A minibinder for a VOC family protein

The binder covers a surface where strands, a helix and a long acidic loop meet on its target, a VOC family protein from Hyphomicrobiales. All structures and outcomes here are computer predictions, and none is a laboratory measurement.

Target sequence: MVSKISISLPIESRRTAHDFYRNALDLMTVGAPSEDGMPEPLQFALDARTSLLLIPSDGMEWVIGKGRLVSDGRNECLLSLEVANEMDVQRVFQRCVDAGASVVSEPSQKEWGYEGIFADPDGHLWMVAAVSKERK

Starting binder, 89 residues: SSRRLRRLLSNPPLLLDFLARIMSRMGNSGLSEEDRRKIKDILFEVLSTSKGETKEEMAERIQARAAERGLSSFAFPILISIFEYVMSQ

In silico complex, binder last:
Amino acid sequence: MVSKISISLPIESRRTAHDFYRNALDLMTVGAPSEDGMPEPLQFALDARTSLLLIPSDGMEWVIGKGRLVSDGRNECLLSLEVANEMDVQRVFQRCVDAGASVVSEPSQKEWGYEGIFADPDGHLWMVAAVSKERK
Amino acid sequence: SSRRLRRLLSNPPLLLDFLARIMSRMGNSGLSEEDRRKIKDILFEVLSTSKGETKEEMAERIQARAAERGLSSFAFPILISIFEYVMSQ
Repeated sequence: MVSKISISLPIESRRTAHDFYRNALDLMTVGAPSEDGMPEPLQFALDARTSLLLIPSDGMEWVIGKGRLVSDGRNECLLSLEVANEMDVQRVFQRCVDAGASVVSEPSQKEWGYEGIFADPDGHLWMVAAVSKERK
Repeated sequence: SSRRLRRLLSNPPLLLDFLARIMSRMGNSGLSEEDRRKIKDILFEVLSTSKGETKEEMAERIQARAAERGLSSFAFPILISIFEYVMSQ
């Protein structure tokens, strides 16, 4: 049985990524700050068993193999956040943009639900989606 | 490339203290005590014997030592993250 999940994303700047995830998503860091005010390793708790590890891109290549990071402008995954309703989608999405995200797809009603997609400062994609309306 | 990095790499007691502070501040990163000890020991060994090596050569030695000492695969990205952090000083 899976005991824990760690999601590793390559980053270019610890400070940029740290400030983004704290300000945009109000995530809690793991560990005590180092001298520069940010913990090392730079991790955020997503829930009790899931963490987000932000690792320099050069380090990620050591982990997964040189040349295996996706190139600029391309993405391998989409991380999704579920929030209570459409108003909360708009609020969270705007907060992310204000914190430095780029808009990929504006929050709007799609065939499958209300959602928007942003890219974080390093180009990693996140969707913010409203909880599906109750099924009957 | 900084004066701080050169001081850390040329001064084993200072390096050891710096690494110990990182390890003590990690919080609940999901690592066993054994893996935490291995991370510190690997970094200290490689970095304290790194005179004249490139960053790539150091990273290769870190990877080899992680394999030799049985560092868990879950811990390896954290080891590398800390290596990158030290090298950015």

The binder's fifth helix lies across the target's Pro41, Ile55, Gly59 and Val63, and its fourth rests on the target's Trp62. Its first two helices reach the acidic loop at the target's Glu35 and Ala32. Every mutation is in the binder, and each design is built on the running best, initially the starting sequence.

What is the predicted effect of Asn28Val/Glu56Arg/Phe76Tyr/Pro77Lys on binding? Negative, and strongly so, with no reliable pose. Phe76 and Pro77, in the fifth helix, normally cover the target's Val63. Adding a hydroxyl and a charge beside that nonpolar side chain may be costly, though the charge reversal at position 56, against the target's Trp62, could also matter.

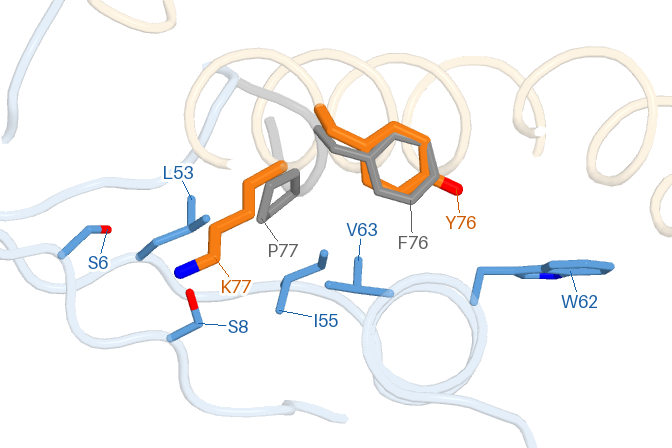
Pro77Lys and Phe76Tyr, laid onto the earlier pose near target Trp62 and Val63, with old side chains gray, new ones orange and target residues blue. Dashes in these pictures mark polar contacts in a single prediction; the discussion ignores those that don't recur across predictions.

Is a gain, a loss or no change expected from Arg4Lys/Ser29Asn/Glu60Val/Tyr85Ser? A large loss, and the binder cannot be placed with confidence. In the starting design, Tyr85 lies against the target's Arg14 and Glu40, and Glu60 against its Trp62. Serine is probably too short to replace the ring, but its share of the loss is unknown.

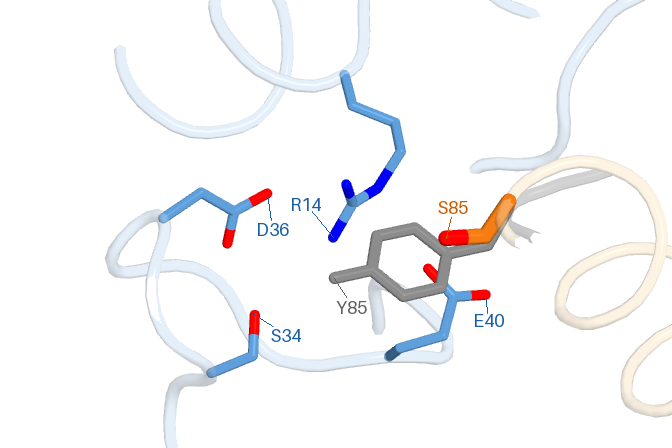
Tyr85Ser with target Arg14, Ser34, Asp36 and Glu40.

Is Arg4Glu/Arg25Met/Pro77Arg/Glu84Ala predicted to bind more tightly or more loosely than the running best? Far more loosely, with no dependable pose. Glutamate at position 4 would repel the target's Glu35, formerly a salt-bridge partner. Arginine brings charge toward the target's Val63, and alanine cannot make the side-chain hydrogen bond that Glu84 offers the backbone of target Gly59.

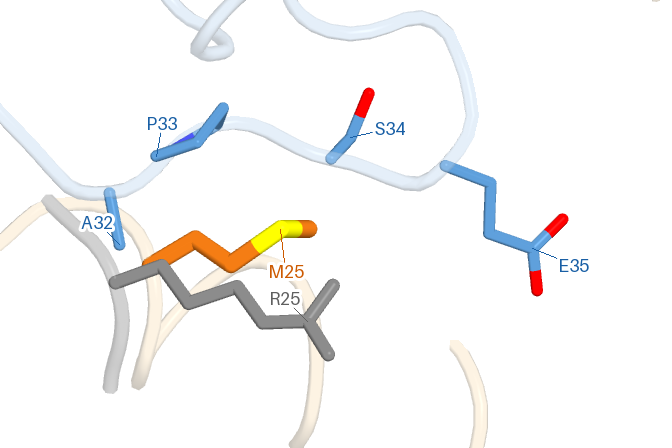
Arg25Met beside the target loop from Ala32 to Glu35.

Does Asn28Asp/Glu56Asp/Ile80Met/Glu84Tyr help or harm predicted binding? It helps, and this becomes the running best. Tyr84 keeps the glutamate's packing on the target's Pro56 and Gly59, extends it to Asp58 and Trp62, and hydrogen-bonds to that tryptophan. Met80 trades the target's Ile55 and Val63 for Trp62 while staying over Gly59. Glycine leaves a helix surface exposed, which plausibly suits a broad ring and a flexible nonpolar chain. The new aspartates only graze the target, while binder Gln63 gains contact with target Trp62 and binder Ile82 with target Glu40. No mutation can be credited alone.

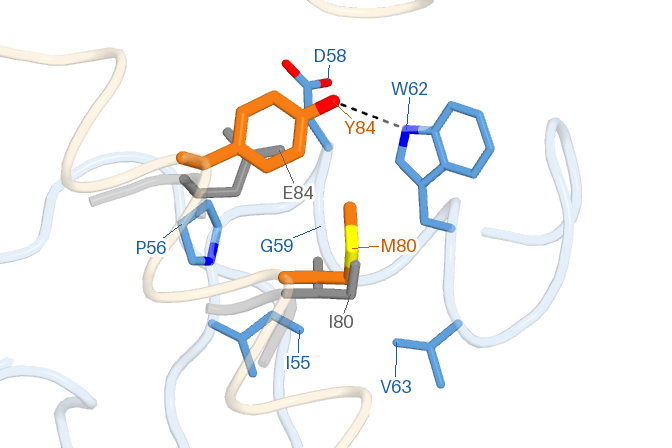
Glu84Tyr and Ile80Met with target Pro56, Asp58, Gly59 and Trp62.

How does Gly30Glu/Ala59Met/Phe74Asp/Ser81Val affect modelled binding? Negatively, by a wide margin, and the pose becomes uncertain. Valine lacks the hydroxyl with which Ser81 hydrogen-bonds to the target's Glu40. Aspartate replaces a ring that rests on the target's Lys4 and Ser6, so both polar and packing contacts are at stake.

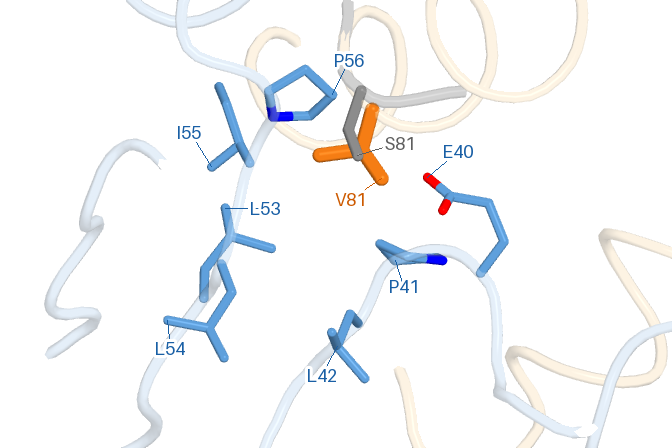
Ser81Val, laid onto the earlier pose near target Glu40, Pro41 and Ile55.

Should we expect a gain, a loss or no change from Arg4Tyr/Leu31Met/Gln63Ser/Tyr85Trp? A loss. Tyr4 gives up the salt bridge to the target's Glu35, although binder Arg25 takes it over, and Met31 loses a faint touch on the target's Lys4. Ser63 still meets the target's Trp62, and Trp85 adds the target's Ser34 to Arg14 and Glu40. These contacts do not clearly explain the decline.

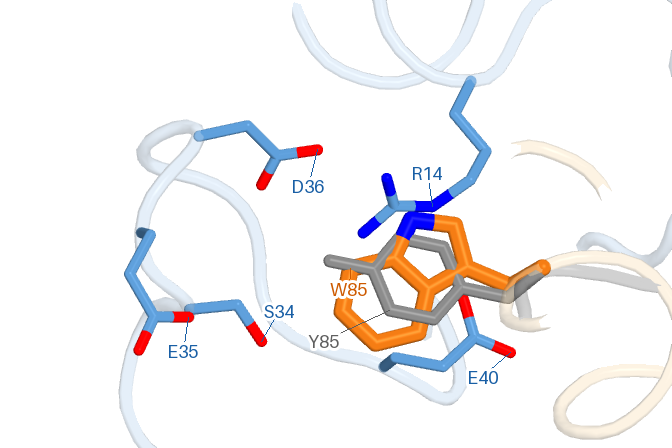
Tyr85Trp with target Arg14, Ser34 and Glu40.

Would Ile22Ala/Arg25Tyr/Asp56Glu/Ile82Val bind more tightly or more loosely, by prediction? Much more loosely. Both isoleucines pack against the target's Glu40, which their smaller replacements scarcely reach, and position 82 also loses its backbone hydrogen bond there. Tyr25 keeps the backbone pairing with target Ala32 but drops the hydrogen bond to target Pro33. Weaker support for the acidic loop is a likely cause.

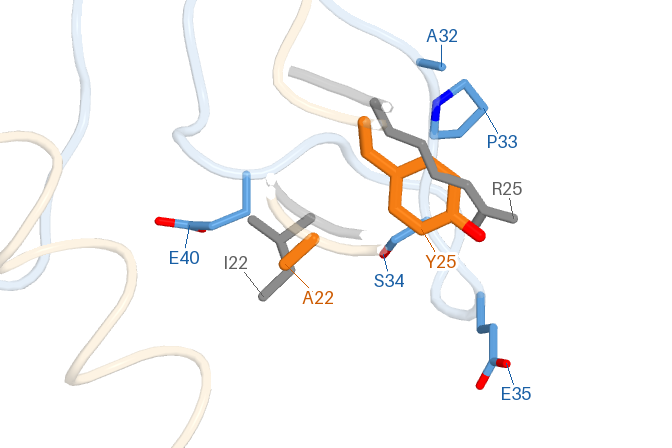
Arg25Tyr and Ile22Ala with target Ala32, Pro33, Ser34 and Glu40.

Does Arg4Tyr/Ser29Asn/Asp56Glu/Ala59Ser help or harm computed binding? Neither, really, so the running best stays. Binder Arg25 again replaces Arg4 as the partner of target Glu35. Asn29 makes a backbone hydrogen bond to the target's Lys4, while Ser59 still packs on its Trp62 and Glu56 skims it. Arg4 thus seems dispensable here, and the earlier loss with Arg4Tyr may owe more to its companions.

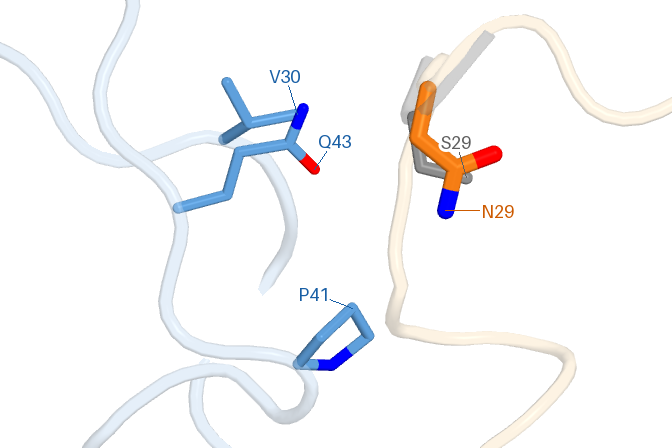
Ser29Asn near target Val30, Pro41 and Gln43.

What verdict describes the predicted effect of Arg25Glu/Asp56Glu/Phe74Leu/Met80Gln? Negative, heavily so. Glu25 retains the backbone pairing with target Ala32, but loses the bond to target Pro33 and brings negative charge to an acidic loop. Leu74 fails to keep the ring's hold on the target's Lys4 and Ser6, and binder Gly30 also lets go of that lysine. Gln80 covers the same target residues as methionine, with a more polar tip.

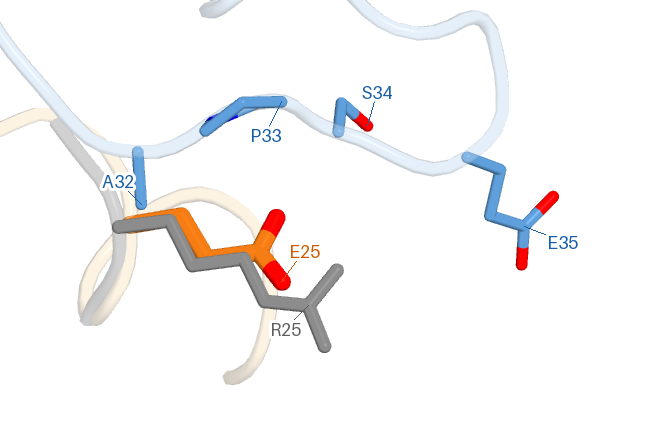
Arg25Glu with target Ala32, Pro33, Ser34 and Glu35.

Gain, loss or no change in predicted binding from Arg4Thr/Gly27Ala/Asp28Asn/Ile78Val? Loss. Thr4 leaves the target's Glu35 to binder Arg25, an exchange already tolerated once. Ala27, in the loop after the second helix, stops brushing the target's Val30 and Gly31. Val78 still meets the target's Pro41 with a smaller side chain, and binder Phe74 slips off target Ser6. Several small packing losses may add up.

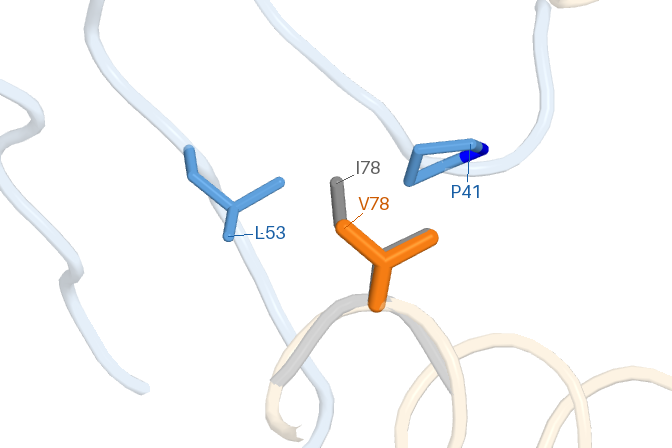
Ile78Val with target Pro41 and Leu53.

Compared with the running best, is Phe18Lys/Gln63Leu/Ile82Pro/Tyr84Asn expected to bind more tightly or more loosely? Far more loosely, and no convincing complex emerges. Proline is likely to distort the fifth helix just where Ile82 meets the target's Glu40. The design also removes the rings of Phe18, from against target Glu35, and Tyr84, from over target Pro56 and Gly59.

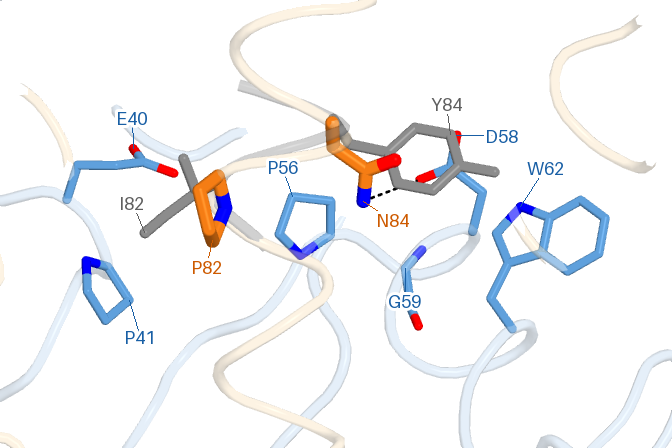
Tyr84Asn and Ile82Pro with target Glu40, Pro41, Pro56 and Gly59.

Is Gly30Lys/Glu60Arg/Phe74Gly/Ser81Asn predicted to help or harm? It harms greatly, leaving the placement unresolved. Glycine strips away the side chain that covers the target's Lys4 and Ser6, and Lys30 puts like charge near that lysine. Asparagine can hydrogen-bond, but may be too large for the place Ser81 occupies between target Glu40 and Ile55.

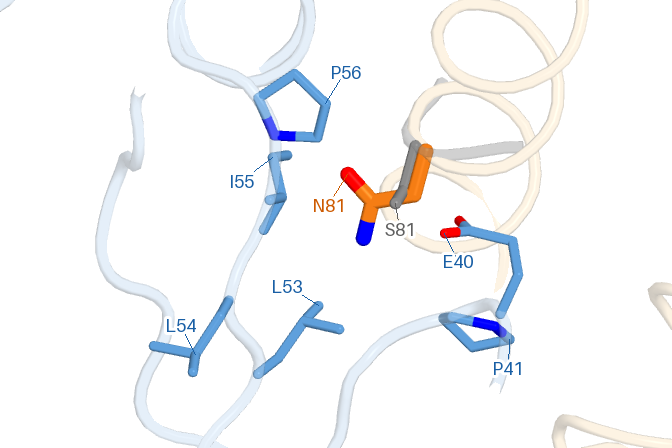
Ser81Asn, laid onto the earlier pose near target Glu40, Pro41 and Ile55.

What does Ser29Thr/Ile39Leu/Ala59Lys/Ser73Gly do to predicted binding? Improves it, and the design becomes the running best. Lys59, in the fourth helix, keeps alanine's packing on the target's Trp62 and adds a hydrogen bond involving the backbone. Lysine's long stem can lie against a ring while its charge stays exposed. Thr29 touches the target only lightly, and positions 39 and 73 have no stable contact before or after. Elsewhere, binder Asp28 forms a salt bridge with target Lys4 as binder Gly30 and Phe74 loosen from it. Binder Phe76 gains packing on target Trp62, while Tyr84 loses its hydrogen bond there. The benefit belongs to the mutations as a set.

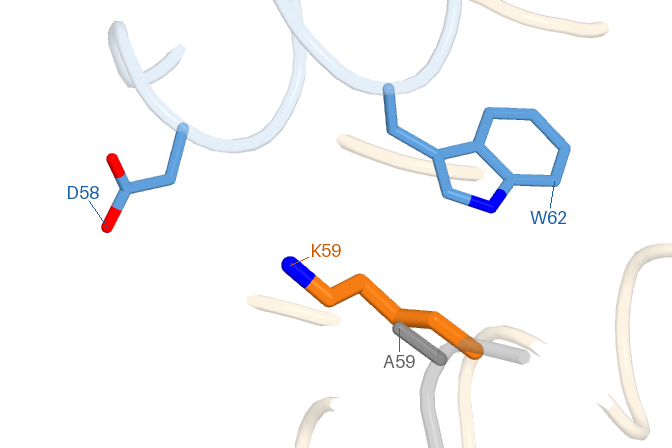
Ala59Lys with target Asp58 and Trp62.

Does the prediction show a gain, a loss or no change for Met26Trp/Gly30Trp/Ile62Val/Met80Ile? A loss. Trp26 keeps contact with the target's Pro41 and adds a hydrogen bond to the backbone of its Glu40, while Trp30 spreads over the target's Lys4, Arg49 and Ser51. Val62 and Ile80 keep their predecessors' partners. However, the salt bridge from binder Asp28 to target Lys4 disappears. The bulky rings may disturb the binder's loop more than their contacts repay.

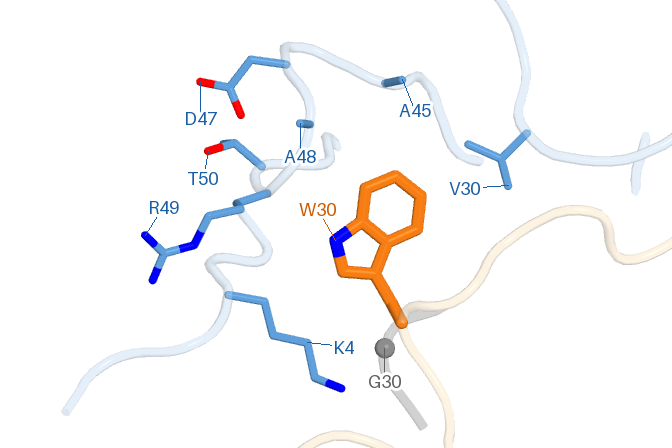
Gly30Trp near target Lys4, Val30 and Arg49.

More tightly or more loosely: how is Arg4Glu/Met26Val/Ile78Tyr/Leu79Asn modelled to bind? Much more loosely, without a trustworthy pose. Met26 and Ile78 both pack on the target's Pro41, and shortening one while enlarging the other may spoil that fit. Glu4 again faces likely repulsion from target Glu35, and Asn79 makes a nonpolar position in the fifth helix polar.

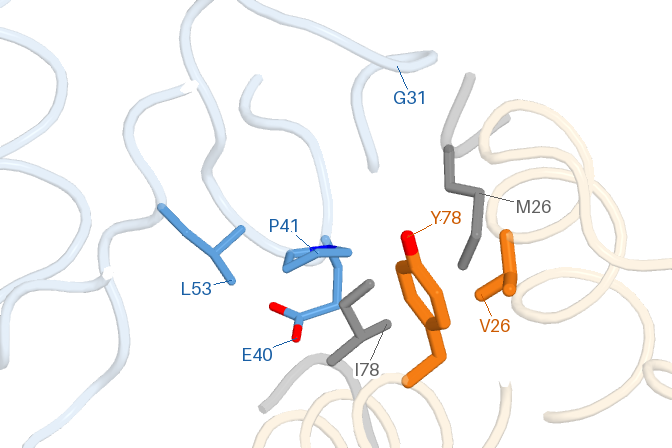
Ile78Tyr and Met26Val with target Gly31, Glu40, Pro41 and Leu53.

Plainly put, does Gly27Ala/Ile62Met/Phe74Ile/Tyr84Phe help or harm expected binding? It harms severely, and the binder finds no settled position. Ile62 packs on the target's Trp62, Phe74 on its Ser6, and Tyr84 on Pro56, Asp58 and Gly59. The mutations look conservative, and those contacts do not explain so large a drop. Still, Gly27Ala and removal of the Phe74 ring have each accompanied losses before.

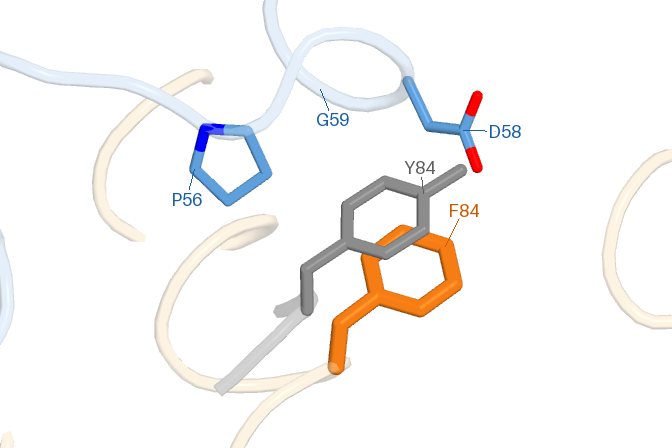
Tyr84Phe with target Pro56, Asp58 and Gly59.

What is the computed effect of Gln63Arg/Phe76Arg/Met80His/Ser81Gly? Negative, sharply so, with the docking left in doubt. Phe76 and Met80 give a nonpolar cover to the target's Gly59, Trp62 and Val63, which arginine and histidine probably supply less well. Gly81 removes the hydroxyl that binds target Glu40 and may also weaken the helix.

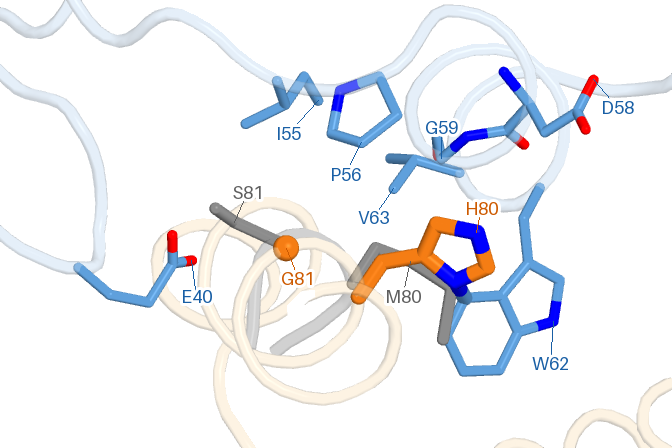
Met80His and Ser81Gly with target Glu40, Ile55, Gly59 and Trp62.

Is the forecast for Met26Phe/Lys59Ile/Phe74Asp/Tyr84Lys a gain, a loss or no change? A large loss, with no credible pose. The rings resting on the target's Ser6 and on its Pro56 and Gly59 both become charged side chains. Stiffer residues also replace Met26 at target Pro41 and Lys59 at target Trp62. Any of these could contribute.

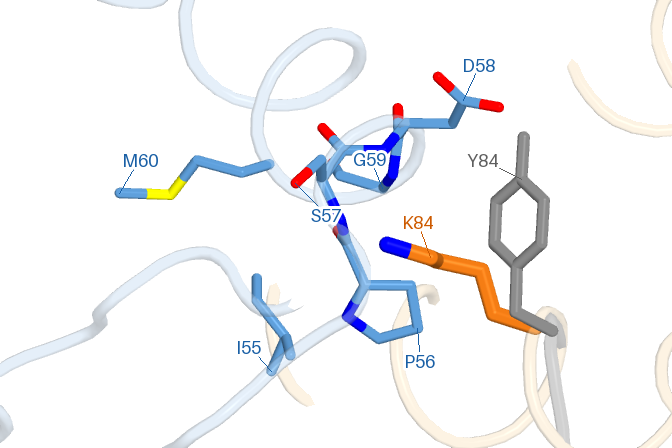
Tyr84Lys, laid onto the earlier pose near target Pro56, Asp58 and Gly59.

The best design overall carries Asn28Asp/Glu56Asp/Ile80Met/Glu84Tyr together with Ser29Thr/Ile39Leu/Ala59Lys/Ser73Gly. It is predicted to bind better than the start, and its interface is modelled with confidence.

Final binder: SSRRLRRLLSNPPLLLDFLARIMSRMGDTGLSEEDRRKLKDILFEVLSTSKGETKDEMKERIQARAAERGLSGFAFPILMSIFYYVMSQ

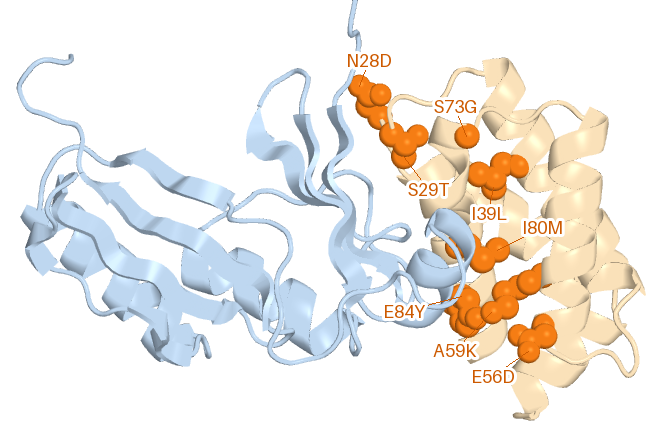
The whole final complex, with the target pale blue, the binder pale orange and the side chains that differ from the start as orange spheres.

Because mutations always come in groups, the preferences at individual positions are inferences. The predictions favor a largely nonpolar fifth helix, with Phe76, Met80 and Tyr84 covering the target from Pro56 to Val63, and Lys59, Ile62 and Gln63 of the fourth helix gathered around the target's Trp62. They favor a ring at binder position 74 against target Ser6, and a small hydroxyl at position 81 for target Glu40. Every design that replaces Phe74 or Ser81 fares far worse.

Along the acidic loop, the predictions favor binder Met26 and Ile78 on target Pro41, binder Ile22, Ile82 and Tyr85 around target Glu40, and an arginine at position 4 or 25 within reach of target Glu35. In the binder's own loop, they favor glycines at 27 and 30, with Asp28 paired to target Lys4. They disfavor acidic residues facing the acidic loop, charges facing target Val63, proline in the middle of the fifth helix, and extra bulk that adds contacts at the expense of an existing fit.